# Side-chain replacements in an antibody Fv against a fimbrial protein

The target is a fimbrial protein from Enterobacteriaceae.

Target sequence: MKVNLLNSSFIVLFVSLGNMNLASAANNEVTFIGTVLDTACTVTVNNGNSTVDLGGTLKSDLSQQGDTGAPKKFSILLSACPAEGPTTAWIKFTGQTDGNDGWFKNTATASAATNVAVMIKQGETIVEANDGNDAIAIPATGGDVNVDYTAQLVATAAGATKGTVSSTLTYNVSYQ

Starting Fv sequence: VH: EVQLVQSGAEVKKPGASVKVSCKASGYIFTFFIMHWVRQAPGQGLEWMGRIDSNSGNTNYAQKFQGRVTMTRDTSISTAYMELSRLRSDDTAVYYCARLSLRYWGQGTLVTVSS VL: QSVLTQPPSVSEAPRQRVTISCSGSSSNIGIFGVHWYQQLPGKAPKLLIYYLDPADAGVSDRFSGSKSGTSASLAISGLQSEDEADYYCAARDFILRQWVFGGGTKLTVL

Co-folded model of the target and the binder:
């Protein structure tokens, strides 16, 4: 499996509210409230390696629907998070699905394995395609936050066939 | 704090439609999928469908295909579920939920009676 | 008609342990984790177990989830009167491409 991920960040403008002021000028005002963040965290996926190699899995280990290959660890590091910056981050993996949101499709083109998909977990939680992960707390002191995942093959039906597996995902990170 | 605040209870006649709203706060609305689940009085829970708040793409339970429409307005972080051609057995509390049904709204009672 | 099967009721004495079962199939529990909800009368469902883990740090360690094959269990130890509620299991189903629920189990603490 190959995982290609893109960083994302945004800047939100912050406007201080003025004091309670003299009357008639207030009729002509519109107040906009928002936040501009200097930076978000630096995002590093899989220690800078854009490919997570799931290795080989024996066909016999994927003989029944729901069988999985060995899990392969990867991580997303949110580093240099600013102190007193965003307090929360979310990560979202986007990719093609294989019949349900918990399975990323095998998009290999040559000699592709069939009846197999890629499943990503965070602990016991299945990471769903095109939906955000649960909130990641960023300490008020800033610094680094590491998020650990596993990826593994999953048989989508009895009788996975031999062949190649490749699944390319985009990641997005948003902050609040 | 994540909050999903739904619109108030409604009373409808058979054949009418109802549109329930779910206003989200405490997270990035367009980053997540919103689900809708209902519960008839004294009955169990029933998944109706979901909408990707970013793309607007939907997936409906087959039972509701053709009668349910899920939409959203990203400018006000609000999801909507509309159920048409109501019948008495559509009387239920309707919930929005997100993150694989982890966080739930407070529910909206819809009563269908003549 | 629920896709997941739960006993309609269970009862047990205070401070004892009870197990609530949830039977599914290879298309749901057999592959995916299971959620467990507690529902007090007149209230929205409250998530206790998310996939197989406590939903958050506030969920008492008296509640635990497990699964084996196509079945799942919610165990409640040290039963208290406030545990009287309806309990629902839920799972994703890849054939139906939807979330499916058990019919609910009414717990009585006697």
């Amino acid at each position: 499996m190959k995982v290609n991920l893109l960083n994302s960040s945004f800047i939100v403008l912050f406007v201080s509210l003025g004091n309670m002021n003299l009357a008639s000028a207030a009729n002509n005002e519109v107040t906009f409230i928002g936040t501009v963040l200097d930076t978000a965290c630096t995002v590093t996926v899989n220690n800078g390696n854009s490919t997570v190699d799931l290795g080989g899995t024996l066909k016999s280990d994927l003989s029944q629907q729901g069988d999985t290959g060995a899990p392969k660890k990867f991580s997303i590091l949110l580093s240099a998070c600013p102190a007193e910056g965003p307090t929360t981050a979310w990560i979202k993996f986007t990719g093609q699905t294989d019949g349900n949101d918990g399975w990323f499709k095998n998009t290999a083109t040559a000699s592709a394995a069939t009846n197999v998909a890629v499943m990503i977990k965070q602990g016991e939680t299945i990471v769903e395609a095109n939906d955000g992960n649960d909130a990641i707390a960023i300490p008020a002191t800033g610094g680094d936050v590491n998020v650990d995942y596993t990826a593994q093959l999953v048989a989508t039906a009895a009788g996975a066939t031999k062949g190649t597996v490749s699944s390319t995902l985009t990641y997005n990170v948003s902050y609040q | 704090e994540v909050q999903l605040v739904q619109s108030g209870a409604e009373v409808k006649k058979p054949g009418a439609s109802v549109k329930v709203s779910c206003k989200a706060s405490g997270y990035i609305f367009t980053f997540f999928i919103m689900h809708w689940v209902r519960q008839a009085p004294g009955q169990g829970l029933e998944w109706m469908g979901r909408i990707d708040s970013n793309s607007g793409n939907t997936n409906y339970a087959q039972k509701f295909q053709g009668r349910v429409t899920m939409t959203r307005d990203t400018s006000i972080s609000t999801a909507y579920m509309e159920l048409s051609r109501l019948r008495s057995d559509d009387t239920a509390v309707y919930y929005c939920a997100r993150l694989s049904l982890r966080y739930w709204g407070q529910g909206t009672l819809v009563t269908v009676s003549s | 008609q629920s896709v997941l099967t739960q006993p309609p009721s269970v009862s047990e004495a205070p401070r004892q342990r009870v197990t609530i079962s949830c039977s599914g199939s290879s298309s749901n529990i057999g592959i995916f984790g299971v959620h467990w909800y507690q529902q007090l009368p007149g209230k929205a469902p409250k998530l206790l177990i998310y996939y197989l883990d406590p939903a958050d740090a506030g969920v008492s360690d008296r509640f635990s989830g497990s699964k084996s094959g196509t079945s799942a269990s919610l165990a409640i130890s040290g039963l208290q009167s406030e545990d009287e509620a309806d309990y629902y299991c839920a799972a994703r189903d890849f054939i139906l491409r939807q979330w499916v629920f058990g019919g609910g189990t009414k717990l009585t603490v006697l």

All structures and outcomes here are computed predictions, not laboratory measurements.

## The heavy-chain loops

The first candidate changes H:phenylalanine 32 to tyrosine (H: and L: mark the binder's heavy and light chains, target residues have no prefix, and each chain is numbered sequentially). H:Phe32, in CDR-H1, rests against Trp90 and Gly132. In this model, the replacement appears to leave the Fv far worse at binding. No reliable pose emerges to show why the added hydroxyl is so costly here. The starting Fv remains the working design.

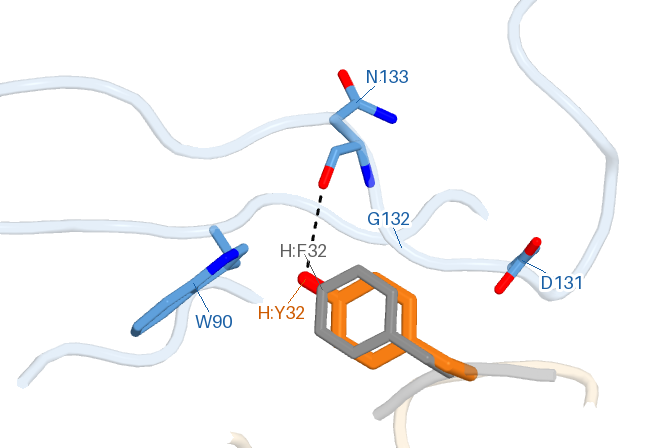
H:phenylalanine 32 to tyrosine, with the old side chain gray, the new one orange, and target Trp90, Asp131, Gly132 and Asn133 blue. In every panel, a dashed line is a polar contact in that particular model; the text goes by what most predictions agree on, which may be fewer bonds.

The next candidate changes the same residue, H:phenylalanine 32, to leucine. As a result, much predicted affinity is lost. The complex is again uncertain, but a branched aliphatic group may be a poor substitute for a ring against Trp90.

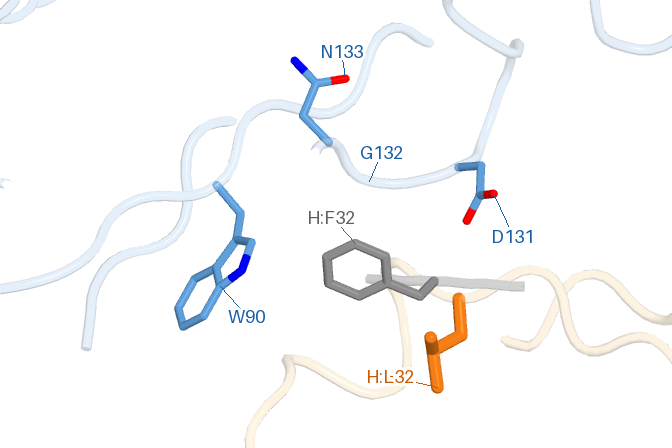
H:phenylalanine 32 to leucine, with target Trp90 and Gly132.

In CDR-H2, H:asparagine 54 to isoleucine alters a residue that only grazes Lys92. With it introduced, predicted affinity falls. Isoleucine makes equally marginal contact, so the contacts do not explain the loss.

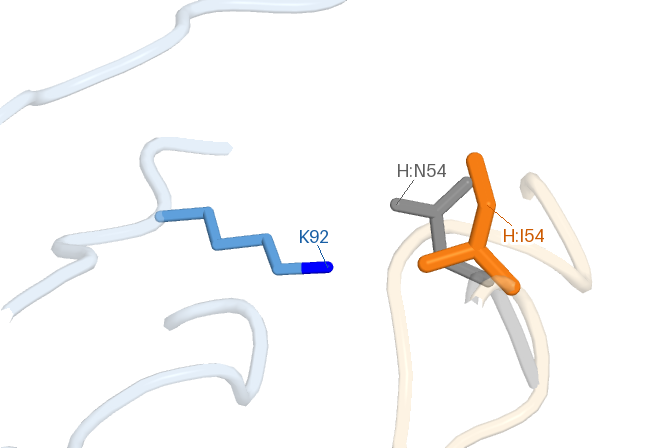
H:asparagine 54 to isoleucine, with target Lys92.

In CDR-H3, H:tyrosine 103 to lysine replaces a hydrogen-bond partner of Asp134. Computed against the working design, the outcome is negative for binding. Despite its complementary charge, lysine finds no stable contact, while H:Leu99 loses its packing with Asp134 and L:Tyr51 with Ile126. The tyrosine may help to seat the surrounding interface.

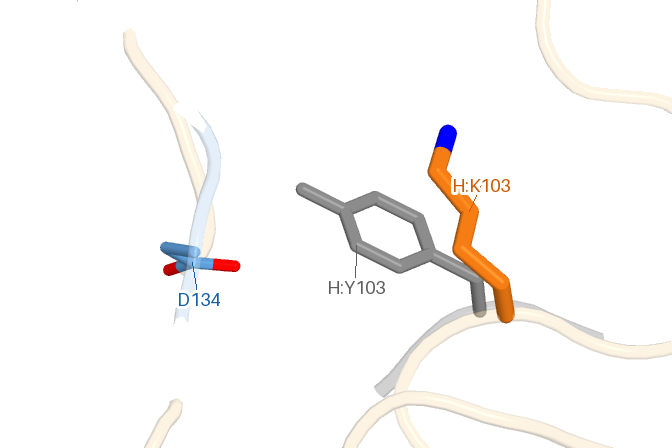
H:tyrosine 103 to lysine, with target Asp134.

## CDR-H1 around Trp90 and Asp131

H:phenylalanine 32 to aspartate puts a short, charged group where the ring meets Trp90 and Gly132. Following this replacement, the Fv is predicted to bind much more weakly. It cannot be placed with confidence; lost ring packing and the cost of burying a charge are plausible causes.

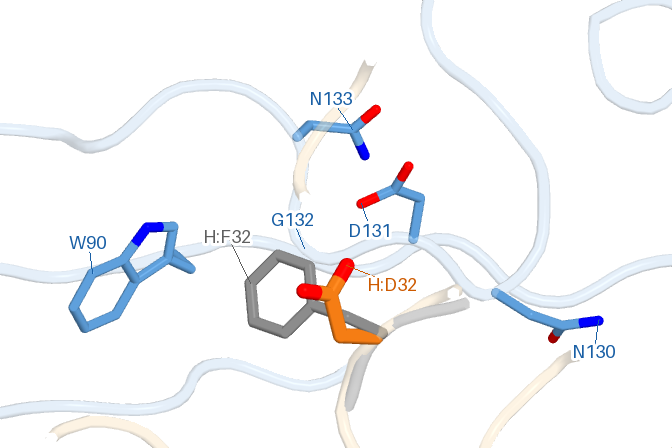
H:phenylalanine 32 to aspartate, with target Trp90 and Asn130 through Asn133.

H:phenylalanine 32 to serine exchanges that ring for a small polar group. In this model, the Fv appears far worse at binding. Serine hydrogen-bonds to Asp131 and the H:Thr30 backbone to Lys92, but H:Phe31 no longer packs against Ile91 or Gly132. The new bonds apparently cannot make up for the aromatic packing. The working design is still the starting Fv.

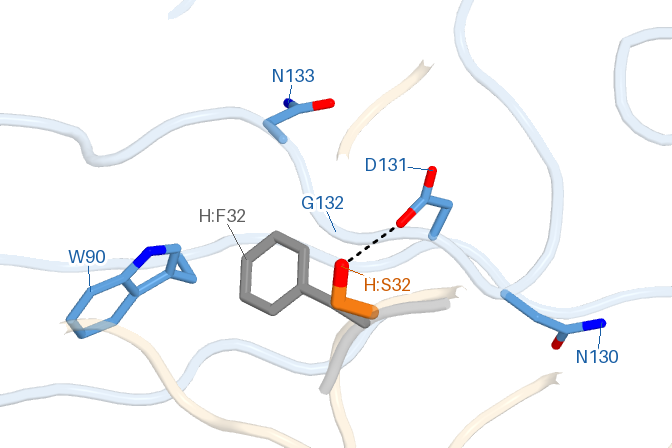
H:phenylalanine 32 to serine, with target Trp90 and Asn130 through Asn133.

H:isoleucine 33 to tyrosine changes a residue that lies against Asp131 and hydrogen-bonds to it through its own backbone. As a result, predicted affinity is gained, and this candidate becomes the working design. Tyrosine keeps both interactions, reaches Asp101 and Asn130, and hydrogen-bonds to the Ala129 backbone. Elsewhere, the H:Phe31 backbone bonds to Lys92 and L:Ile31 meets Met119 and Val154, although H:Tyr103 and L:Arg97 lose their hydrogen bonds to Asp134 and Gly99. A long ring with a polar tip probably suits these polar loops by offering both packing and hydrogen bonding.

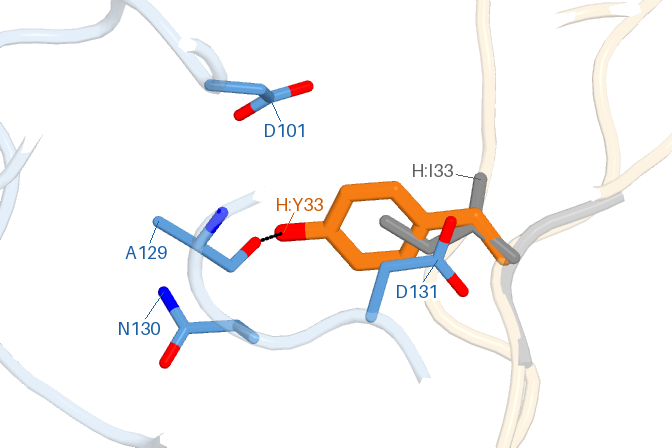
H:isoleucine 33 to tyrosine, with target Asp101, Ala129, Asn130 and Asp131.

H:isoleucine 28 to proline alters a contact with the strand residues Trp90 and Ser174. With it introduced, predicted affinity rises, and proline joins H:Tyr33 in the working design. Proline touches the same residues, but nearby contacts shift: H:Phe32 reaches Asn133, H:Tyr33 hydrogen-bonds to Asp101, and the backbone bond to Lys92 passes to H:Thr30 from H:Phe31, which also loses packing with Gly132. Because proline restricts the backbone, the gain may reflect a better-fitting loop shape.

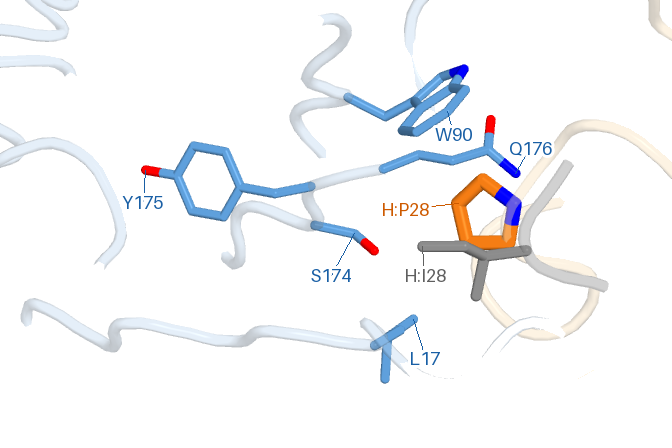
H:isoleucine 28 to proline, with target Trp90, Ser174, Tyr175 and Gln176.

H:tyrosine 27 to valine shrinks another neighbor of Trp90. Computed against the working design, the outcome is negative for binding, so tyrosine stays. Valine still touches Trp90, and the H:Gly26 backbone bonds to Gln176. H:Phe31 regains its earlier contacts, but H:Pro28 loses Ser174, H:Phe32 loses Asn133, and H:Tyr33 loses its bond to Asp101. The larger ring may support the loop arrangement seen with proline.

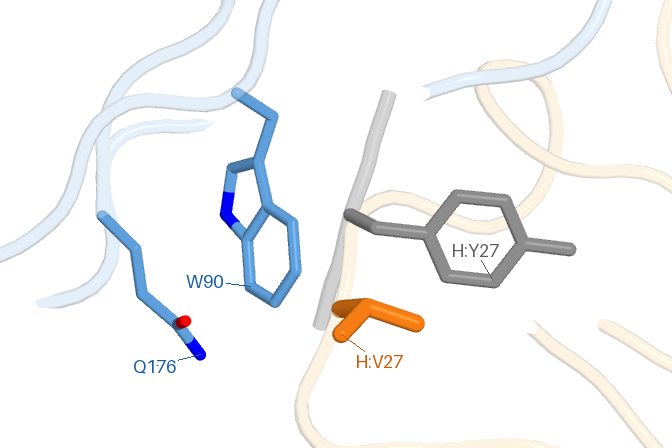
H:tyrosine 27 to valine, with target Trp90 and Gln176.

## The light-chain loops and H:Phe32

In CDR-L3, L:isoleucine 95 to leucine changes a residue that just brushes Gln65. Following it, the Fv is expected to bind about as strongly as before, and the working design is unchanged. Leucine is equally peripheral, which probably makes its different branching unimportant.

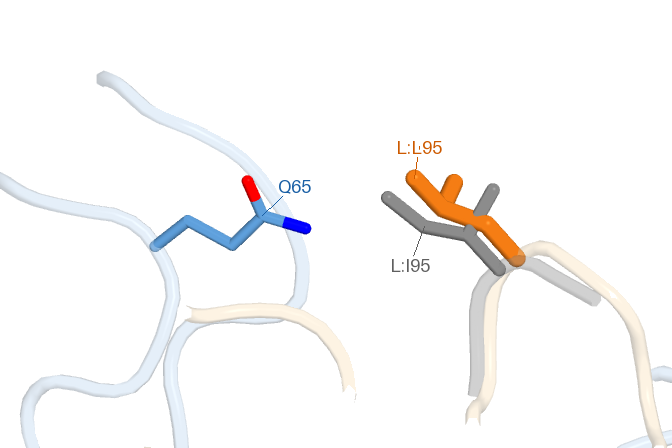
L:isoleucine 95 to leucine, with target Gln65.

H:phenylalanine 32 to tyrosine recurs, now alongside H:Pro28 and H:Tyr33, where the phenylalanine touches Trp90, Gly132 and Asn133. In this model, binding appears no better or worse, and phenylalanine is retained. Tyrosine keeps the Trp90 and Gly132 packing and hydrogen-bonds to the Asn133 backbone. Meanwhile H:Leu99 loses Asn133, H:Tyr103 its bond to Asp134, and L:Ile31 its contact with Val154. Since this replacement is very damaging in the starting Fv, the adopted changes may help the loop accommodate the hydroxyl, though neither can be credited alone.

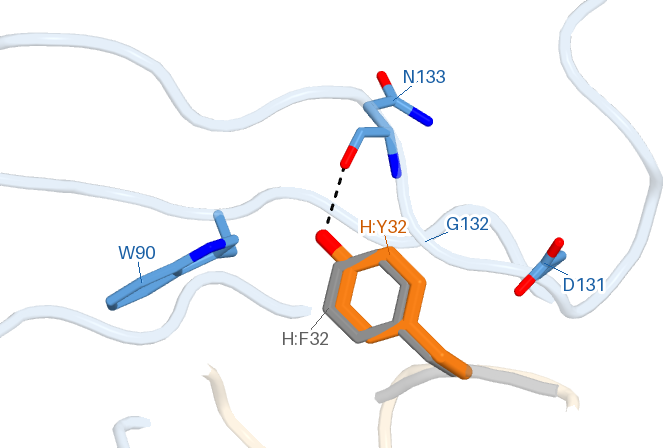
H:phenylalanine 32 to tyrosine, with target Trp90, Gly132 and Asn133.

In CDR-L1, L:phenylalanine 32 to asparagine replaces a ring lying against Gly102, Trp103 and Ile126. As a result, predicted affinity is lost, and the candidate is dropped. Asparagine only skims Ile126. The hydrogen bonds from H:Tyr33 to Asp101 and H:Ser100 to Glu128 disappear, as does the L:Ile31 contact with Val154. A small amide probably cannot cover this hydrophobic patch.

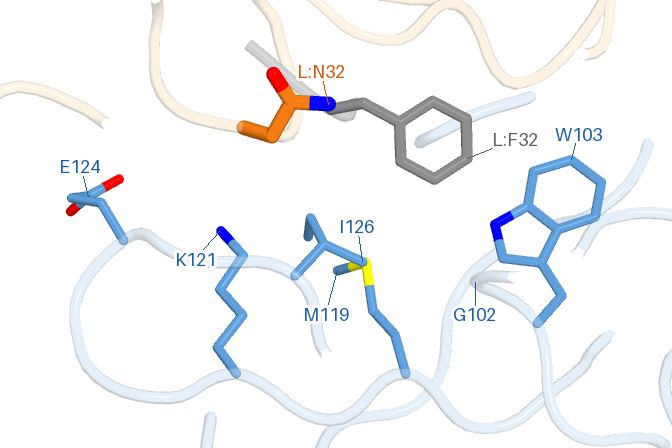
L:phenylalanine 32 to asparagine, with target Gly102, Trp103 and Ile126.

L:phenylalanine 94 to glutamate alters a CDR-L3 residue that contacts Gln65, Asn100, Trp103 and Thr156, with a backbone hydrogen bond to Asn100. With it introduced, predicted affinity holds roughly steady, and it is not adopted. Glutamate hydrogen-bonds to Asn100 and still touches Trp103. L:Ile31 shifts from Gly66 and Val154 to Gln65 and Trp103, and L:Arg97 from Gly99 to Asn100. These adjustments may offset the missing ring at a partly polar site.

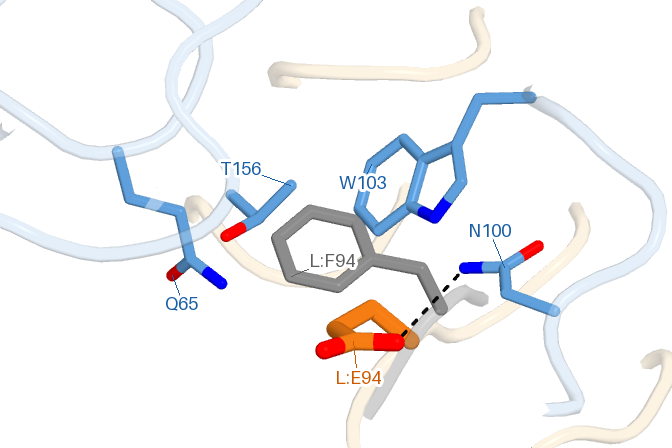
L:phenylalanine 94 to glutamate, with target Gln65, Asn100, Trp103 and Thr156.

L:isoleucine 95 to glutamate places a charge at the glancing contact with Gln65. Computed against the working design, the outcome is essentially flat, and isoleucine stays. Glutamate hydrogen-bonds to Gln65, but L:Phe94 loses its backbone bond to Asn100 and L:Ile31 leaves Val154, so gains and losses may cancel.

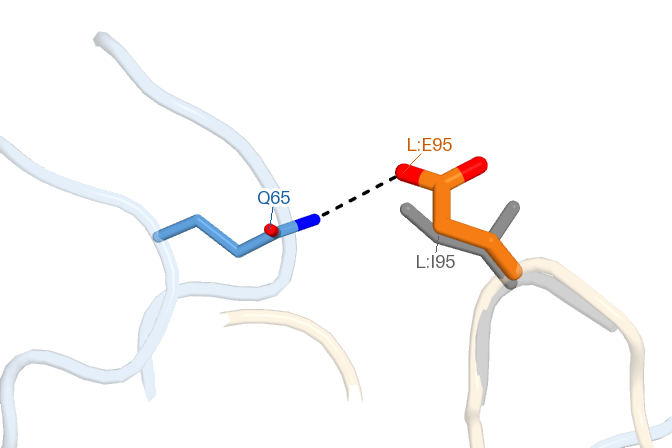
L:isoleucine 95 to glutamate, with target Gln65.

## The whole interface

The best design carries H:isoleucine 33 to tyrosine and H:isoleucine 28 to proline. It is predicted to bind far better than the starting Fv, and its interface is modelled with confidence.

Final Fv sequence: VH: EVQLVQSGAEVKKPGASVKVSCKASGYPFTFFYMHWVRQAPGQGLEWMGRIDSNSGNTNYAQKFQGRVTMTRDTSISTAYMELSRLRSDDTAVYYCARLSLRYWGQGTLVTVSS VL: QSVLTQPPSVSEAPRQRVTISCSGSSSNIGIFGVHWYQQLPGKAPKLLIYYLDPADAGVSDRFSGSKSGTSASLAISGLQSEDEADYYCAARDFILRQWVFGGGTKLTVL

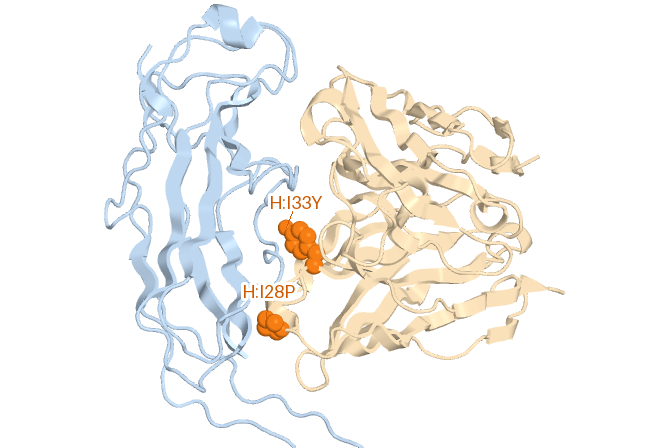
The final complex, with the target pale blue, the binder pale orange, and the H:Pro28 and H:Tyr33 side chains as orange spheres.

The predictions favor an aromatic CDR-H1 around Trp90, with H:Tyr27, H:Phe32 and the unvaried H:Phe31 providing packing and H:Pro28 probably shaping the loop. They also favor tyrosine at H:33, reaching Asp101 and the Ala129 to Asp131 loop, a hydrophobic ring at L:32 against Trp103 and Ile126, and tyrosine over lysine at H:103 beside Asp134. Salt bridges from H:Arg50, H:Arg102 and L:Arg92 to the target's acidic loop residues appear in the model but are untested.

The predictions argue against leucine, serine or aspartate at H:32, valine at H:27, isoleucine at H:54 and asparagine at L:32. Tyrosine at H:32 is tolerated only in the improved loop. L:94 and L:95 each accept glutamate, but with no predicted gain.